Side-chain changes in a minibinder against a Lactococcus XRE-family regulator

The binder covers two parts of the target, a Lactococcus transcriptional regulator with an XRE-family helix-turn-helix domain. One is a charged and aromatic patch near the N-terminus, and the other a C-terminal stretch of loops and helices rich in nonpolar and acidic side chains. Every structure and binding effect described here is computed, not measured.

Target sequence: MSGHLGNKEVMAENLKRYMNMYGLDRKDIAEIAGVSYFTVRDWLVARTYPRIDKIEILANHWNISKADLVEPESERPKPPTPIIEEITKISSQLEEPRQKLVLDTANSQLEEQKEEQKKKQVISLPNDDTSPLTEEELQEAVDQAVAFDGKPFDDREKEIVKQLLRQAWEEKHGQG

Starting binder, 63 residues with two helices: SYIDVEALSNRQLEIIINMFEAAVDVYDAMAEQGLTPEQQAQYEQYKEEMLRALRERVRRRRQ

Modelled complex:
Amino acid sequence: MSGHLGNKEVMAENLKRYMNMYGLDRKDIAEIAGVSYFTVRDWLVARTYPRIDKIEILANHWNISKADLVEPESERPKPPTPIIEEITKISSQLEEPRQKLVLDTANSQLEEQKEEQKKKQVISLPNDDTSPLTEEELQEAVDQAVAFDGKPFDDREKEIVKQLLRQAWEEKHGQG
Amino acid sequence: SYIDVEALSNRQLEIIINMFEAAVDVYDAMAEQGLTPEQQAQYEQYKEEMLRALRERVRRRRQ
């Protein structure tokens, strides 16, 4: 284990799990932890292990314990029977008007959760325009990179970069 | 030789950050088969441009 006593693979798996739970990407983690994007990337590929102060920052951000990051999920206290299964079982026994009340409550809770998740994201820039990218914007971004360094992507590489940019933009803003 | 990230609008800055991340991903995949010296230099340029853009985004958020 490089630099720490923890298991790098366990840490990487736990980080990915909490990132996915809160809709955070590598850039978000880098800003939260105060490290470079590539430092976070090394954590996520299990090449390096975060220092304890970074683990504390992330645990506090997610309101979890350090143990939730450093220990295998399989060795954490096992949750009871999945609550979704219990909700399904009980709801199937209800008359329709009562099922509607359960549904209304679930929708309300989902909206509250979405709002809380927005608050945990790295703060967006003021007046950030999140509308879908146009093809002109995609093409300009790729062409601008070529122009300033003098080395072109070929046409195939340009299409790959545009596809990745479109996907990343939609992931961040398309649920908006 | 580097983009003037301070001159970009907030939307342009976000687009460029994601574009450089995508470019780095392309070069990461290429690196598995080996990069030419020219490609290696381009890869390092894209990584540095990405970091410069991210630092500018942090600077703006602290205003």

Each variant changes two binder residues in the incumbent, the best design so far, and is compared with it. Because changes come in pairs, explanations are inferences.

Variant 1. E21→D and V24→A, in helix 1, are predicted to impair binding. In the incumbent, E21 forms a salt bridge with target K27 and a hydrogen bond with target Y37, while V24 rests against target F38. Both replacements are shorter and may fall out of reach, but the variant cannot be placed reliably. The starting design stays.

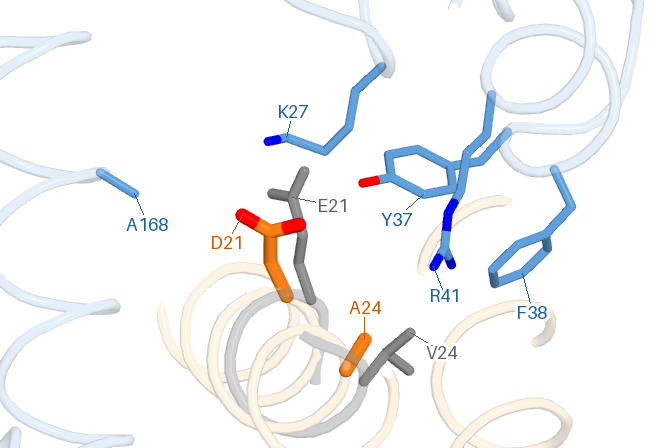
E21→D and V24→A overlaid on the earlier pose near target K27, Y37 and F38, with old side chains gray, new ones orange and target residues blue. Each close-up shows one of several predicted models, with close polar atoms joined by dashes; a bond that most other predictions lack is treated as absent in the text.

Variant 2. K47→L and R61→E, in helix 2, are predicted to impair binding severely. K47 lies against target F38, and R61 pairs with target E31 and hydrogen-bonds to the backbone of target I123. Glutamate could turn that attraction to E31 into repulsion, though no dependable pose shows it. Neither change is kept.

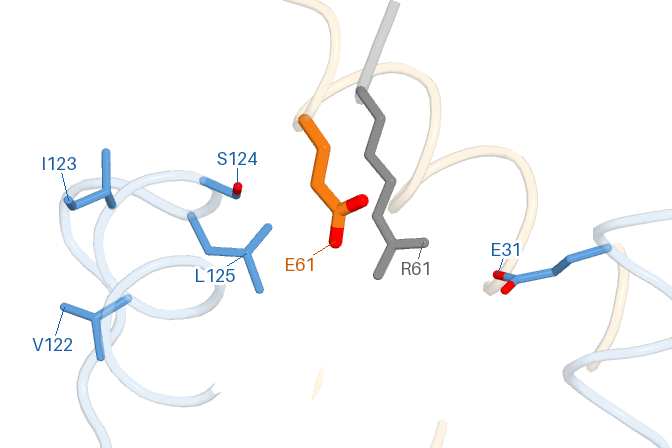
R61→E near target E31, I123 and L125.

Variant 3. With N10→H and R11→N in helix 1, predicted binding is impaired. N10 hydrogen-bonds to the backbone of target P126. R11 forms salt bridges with target D129 and E137 and hydrogen bonds to the backbone of target D129, S131 and P132. Asparagine lacks the charge and reach for this network. The new pose is uncertain, and the incumbent stands.

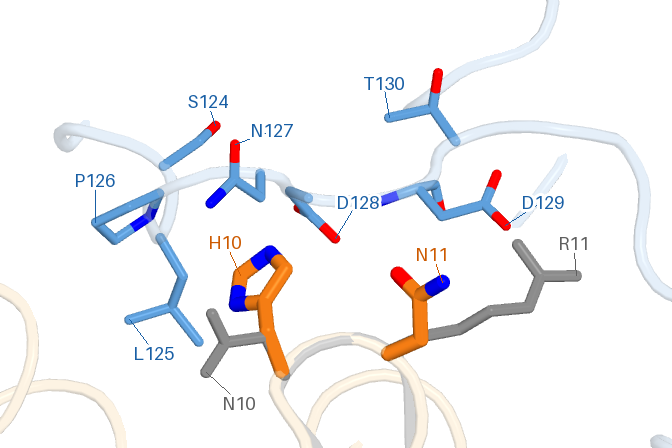
R11→N and N10→H overlaid on the earlier pose near target L125, P126 and D129.

Variant 4. N18→E in helix 1 and Q45→H in helix 2 are predicted to improve binding. N18 hydrogen-bonds to target K27, whereas E18 forms salt bridges with target K27 and K172 and still touches target L165. H45 meets target F148 as glutamine does. A carboxylate between lysines is the likelier source of the gain. Both changes enter the incumbent.

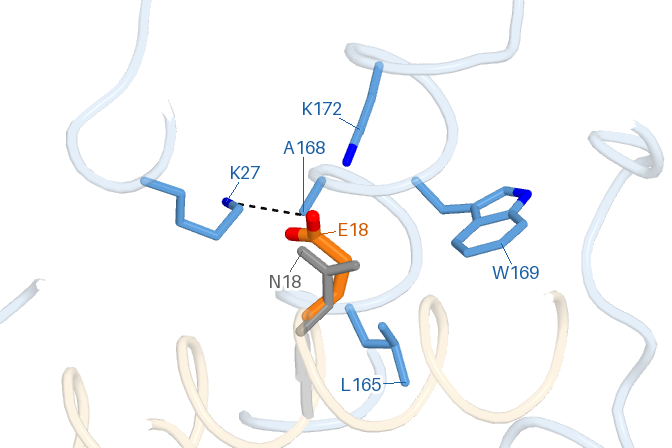
N18→E among target K27, L165 and K172.

Variant 5. R11→Y and I17→Q, in helix 1, are predicted to impair binding sharply. Tyrosine cannot reproduce the salt bridges from R11 to target D129 and E137, and glutamine puts a polar group where I17 touches target K27. With no trustworthy pose, the new contacts are unknown. Both changes are dropped.

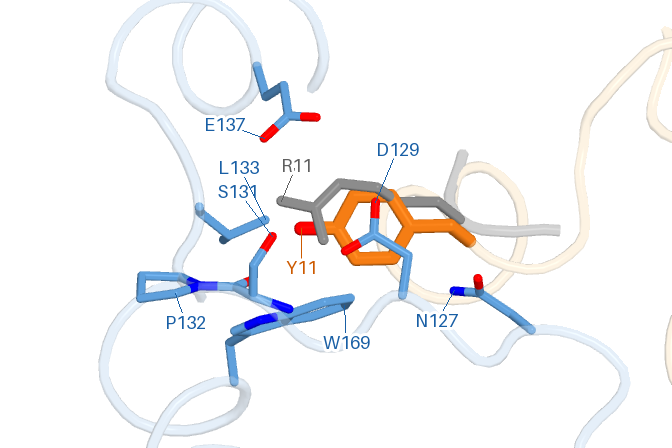
R11→Y overlaid on the earlier pose near target D129, S131 and E137.

Variant 6. For M50→Q and L51→W in helix 2, the prediction is greatly impaired binding. M50 lies against target K27 and Y37, and L51 against target S36 and F38. Added polarity or bulk may spoil the fit to this aromatic patch, although the variant's placement is unresolved. The incumbent remains.

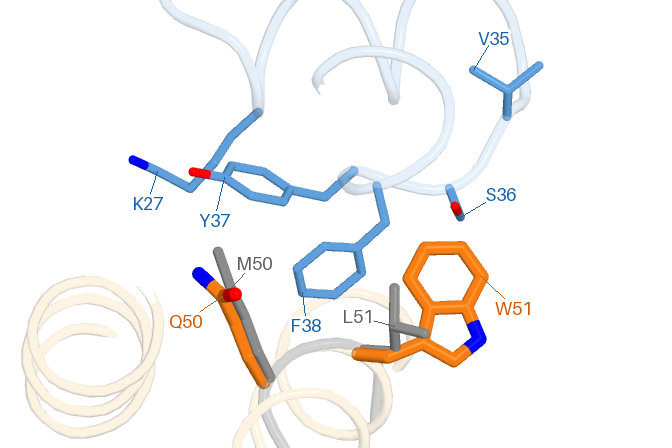
L51→W and M50→Q overlaid on the earlier pose near target K27, Y37 and F38.

Variant 7. E18→L and F20→L, in helix 1, are predicted to impair binding heavily. L18 touches target L165 and W169 but gives up the salt bridges to target K27 and K172. L20 loses the contact that phenylalanine makes with target A145. Either loss could matter, and the variant is set aside.

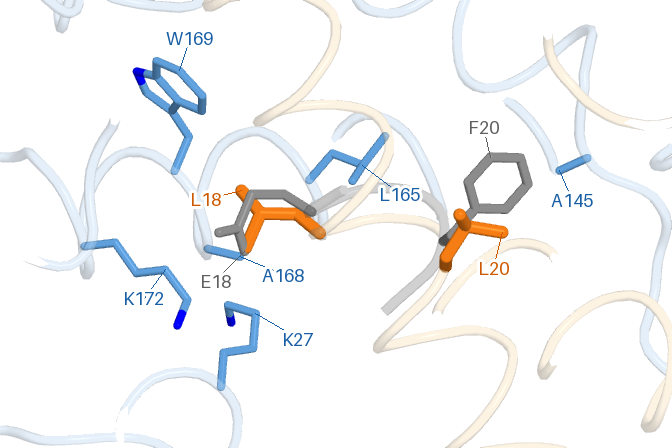
E18→L and F20→L near target K27, A145 and K172.

Variant 8. S1→Y at the N-terminus and K47→L in helix 2 are predicted to impair binding severely. S1 only grazes target F148. K47 contacts target F38 but sits near the like charge of target R41, so leucine might seem a relief. The old contacts do not explain the result, and no reliable pose emerges. The incumbent holds.

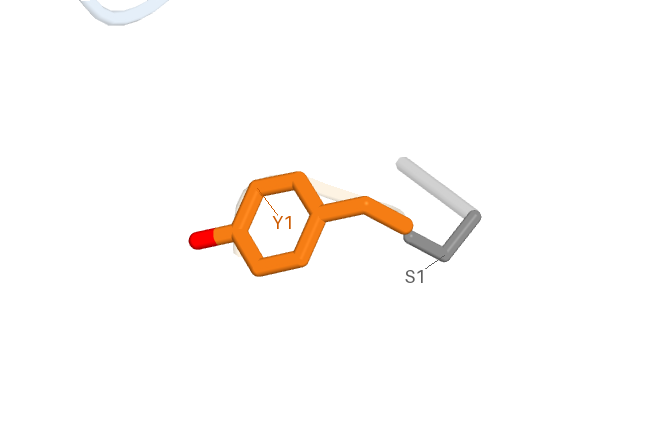
S1→Y overlaid on the earlier pose, with no target residue close enough to draw.

Variant 9. F20→L in helix 1 and R61→N in helix 2 lead to much impaired binding in the prediction. F20 touches target A145, while R61 pairs with target E31 and leans on target L125. Asparagine cannot make that salt bridge, and leucine may again miss A145, but the pose is too uncertain to tell. Neither is retained.

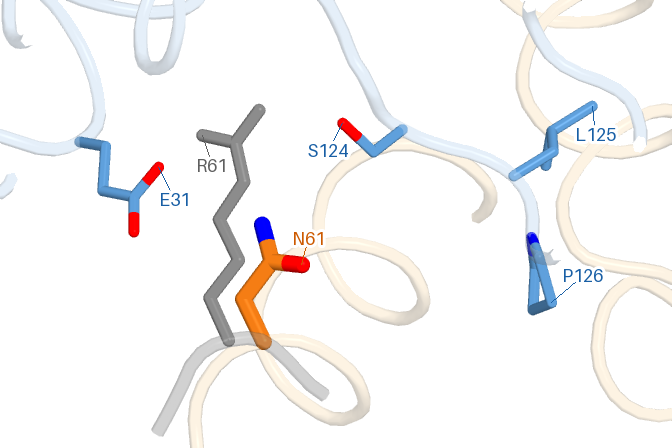
R61→N near target E31, L125 and P126.

Variant 10. I3→T in the N-terminal loop and A23→L in helix 1 are predicted to improve binding. Position 3 exchanges a contact with target Q144 for a hydrogen bond to the backbone of target V146. Position 23 switches from target F153 to V161, a nonpolar partner suited to leucine. Elsewhere, binder Q12 gains a hydrogen bond to target E140, and binder N10 loses its bond to target P126. Either change may contribute, and this variant becomes the incumbent.

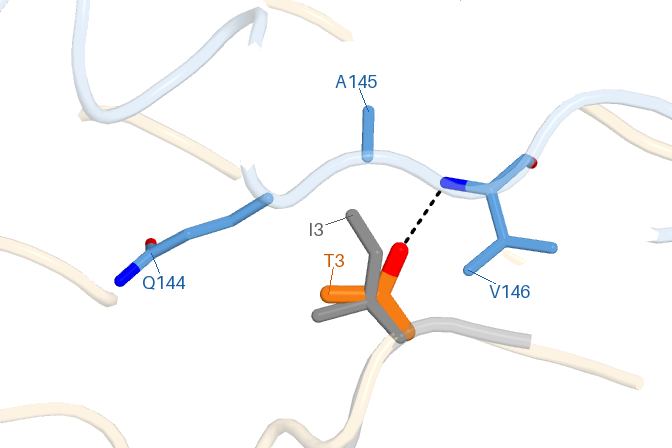
I3→T beside target Q144, A145 and V146, with the old binder overlaid on the new pose.

Variant 11. E14→L in helix 1 and R52→I in helix 2 are predicted to improve binding. E14 only brushes target P126 and W169, whereas L14 settles against target D128 and W169. Leucine suits the tryptophan ring and removes a negative charge near an acidic loop. Position 52 has no stable target contact in either form. Binder E18 gains a hydrogen bond to target H173, while binder E21 loses its salt bridge to target K27. Both changes are carried forward.

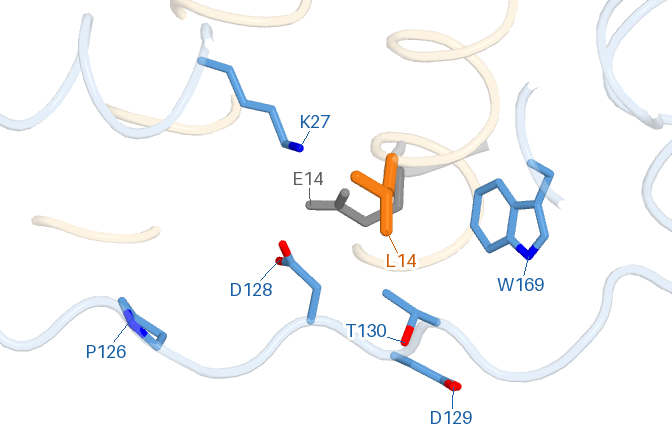
E14→L near target P126, D128 and W169.

Variant 12. With E18→L in helix 1 and Y43→I in helix 2, binding is predicted to be strongly impaired. L18 still touches target W169 and K172 but forfeits the salt bridges and the bond to target H173. I43 loses the tyrosine's hydrogen bond to target R41. The binder shifts, and its T3 detaches from target A145 and V146. The lost polar contacts plausibly helped hold it in place. The incumbent stays.

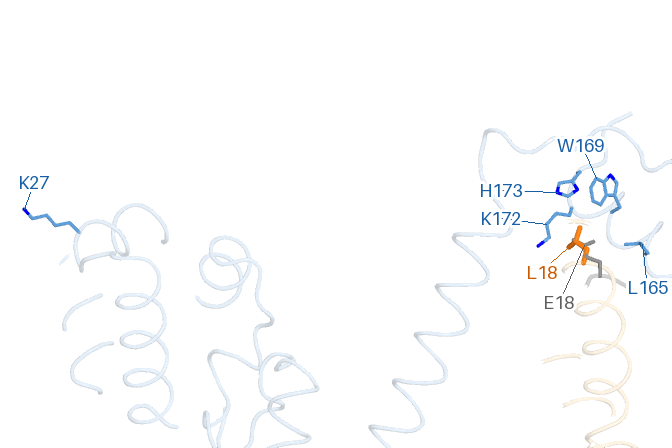
E18→L near target K27, W169, K172 and H173.

Variant 13. A22→T and L23→W, in helix 1, leave predicted binding about the same. T22 touches target L164 as alanine does. W23 extends beyond target V161 to F153, I160 and L164, while binder V26 loses contact with L164. The site appears to accommodate a larger ring, but the pair brings no net gain and is not adopted.

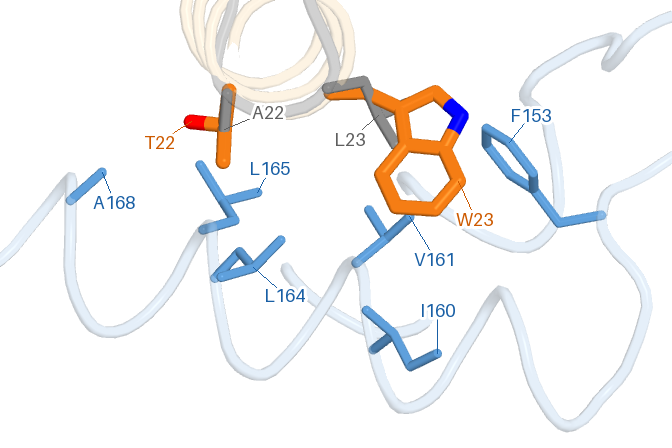
L23→W and A22→T near target F153, I160, V161 and L164.

Variant 14. M19→I in helix 1 and Y46→L in helix 2 are predicted to impair binding greatly. I19 keeps methionine's contacts with target A141, V142, V161 and L165 and adds A145. L46 loses the tyrosine's contact with target F153. The binder moves, again releasing its T3. The missing aromatic contact may be responsible, though branching at position 19 could also disturb the fit. Both are discarded.

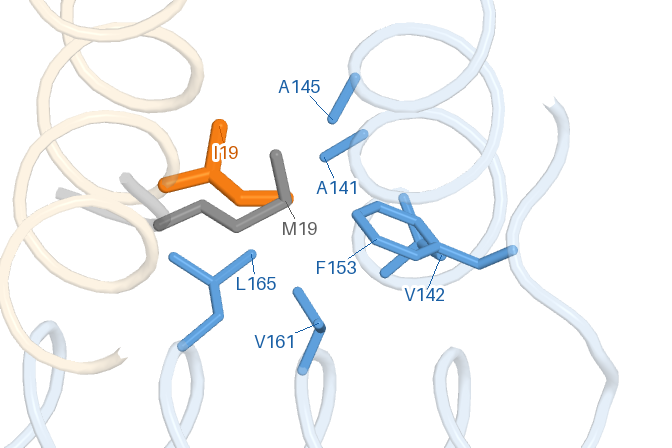
M19→I among target A141, V142, A145, V161 and L165.

Variant 15. E18→D and M19→G, in helix 1, are predicted to impair binding severely. The shorter D18 retains the salt bridge to target K172 but loses target K27, W169 and H173. G19 vacates methionine's nonpolar pocket, scarcely reaching target L165, and glycine also tends to destabilize helices. The incumbent is unchanged.

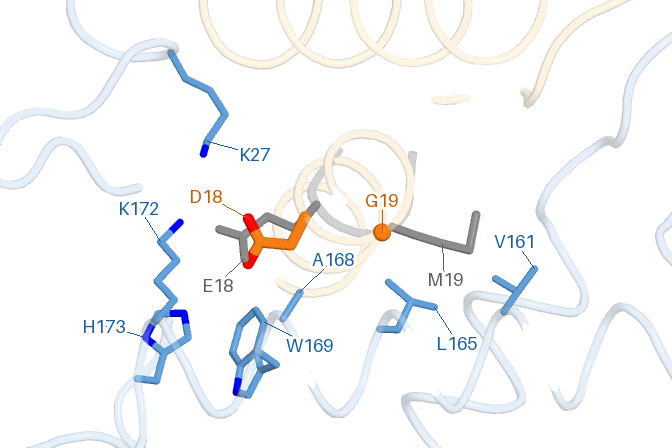
E18→D and M19→G near target K27, V161, L165 and K172.

Variant 16. For E18→Y in helix 1 and L54→N in helix 2, a large impairment of binding is predicted. Y18 keeps contact with target W169 and K172 and the hydrogen bond to target H173, but forms no salt bridge. N54 only skims target K27, where leucine lies against both K27 and Y37. Lost charge pairing and lost nonpolar contact may both count. Neither change survives.

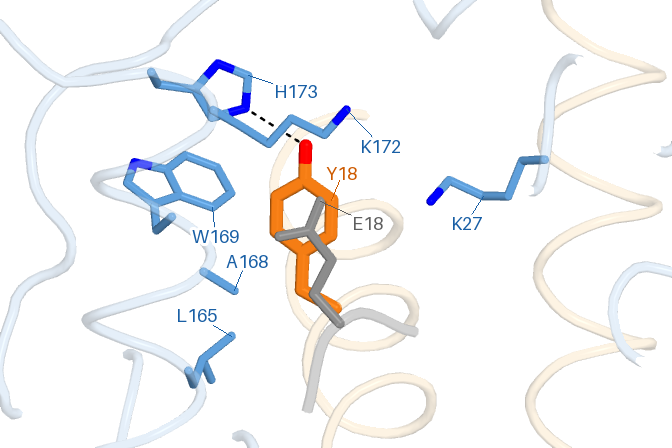
E18→Y near target K27, W169, K172 and H173.

Variant 17. L14→K in helix 1 and R61→K in helix 2 are predicted to impair binding. K14 still touches target W169 and adds a salt bridge to target D128. K61 keeps its pairing with target E31 but loses arginine's links to D128 and the backbone of target P126. Binder E18 also loses its salt bridge to target K172. The new pairing at position 14 apparently does not compensate, and the incumbent stands.

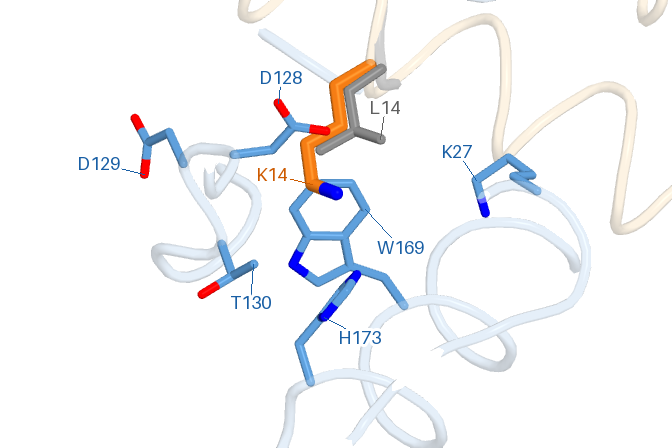
L14→K near target D128, D129 and W169.

The best design overall is variant 11, carrying I3→T, E14→L, N18→E, A23→L, Q45→H and R52→I. It is predicted to bind far better than the starting design, with a confidently modelled interface.

Final binder: SYTDVEALSNRQLLIIIEMFEALVDVYDAMAEQGLTPEQQAQYEHYKEEMLIALRERVRRRRQ

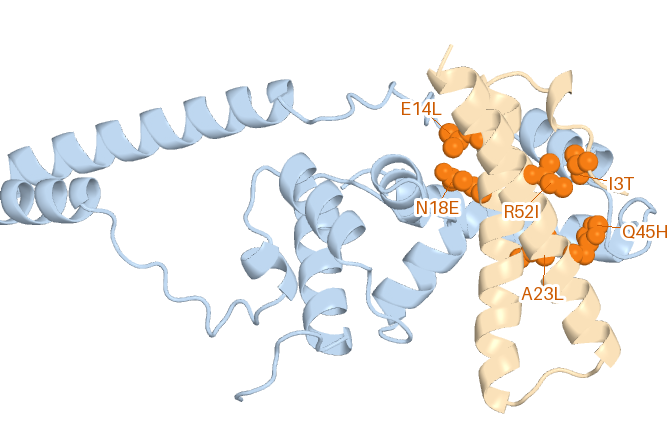
The whole final complex, with the target pale blue, the binder pale orange and side chains that differ from the start as orange spheres.

The predictions favor a binder that combines nonpolar contact with long, well-placed charges, although no variant isolates a single position. On helix 1, they favor arginine at 11 for the target's acidic loop, leucine at 14 against target W169, and glutamate at 18 between target K27 and K172. Methionine at 19 and leucine at 23 suit the nonpolar surface around target V161, and the favored designs retain binder F20, E21 and V24. In the N-terminal loop, threonine at 3 supplies a hydrogen bond to the target backbone.

On helix 2, the predictions favor tyrosine at 46 against target F153, nonpolar residues at 50, 51 and 54 over target Y37 and F38, and arginine at 61 for target E31 and D128. They disfavor variants that shorten or neutralize E18, replace R11 or R61, empty the pocket at 19, swap K47 for leucine, or put polar side chains at 50 or 54.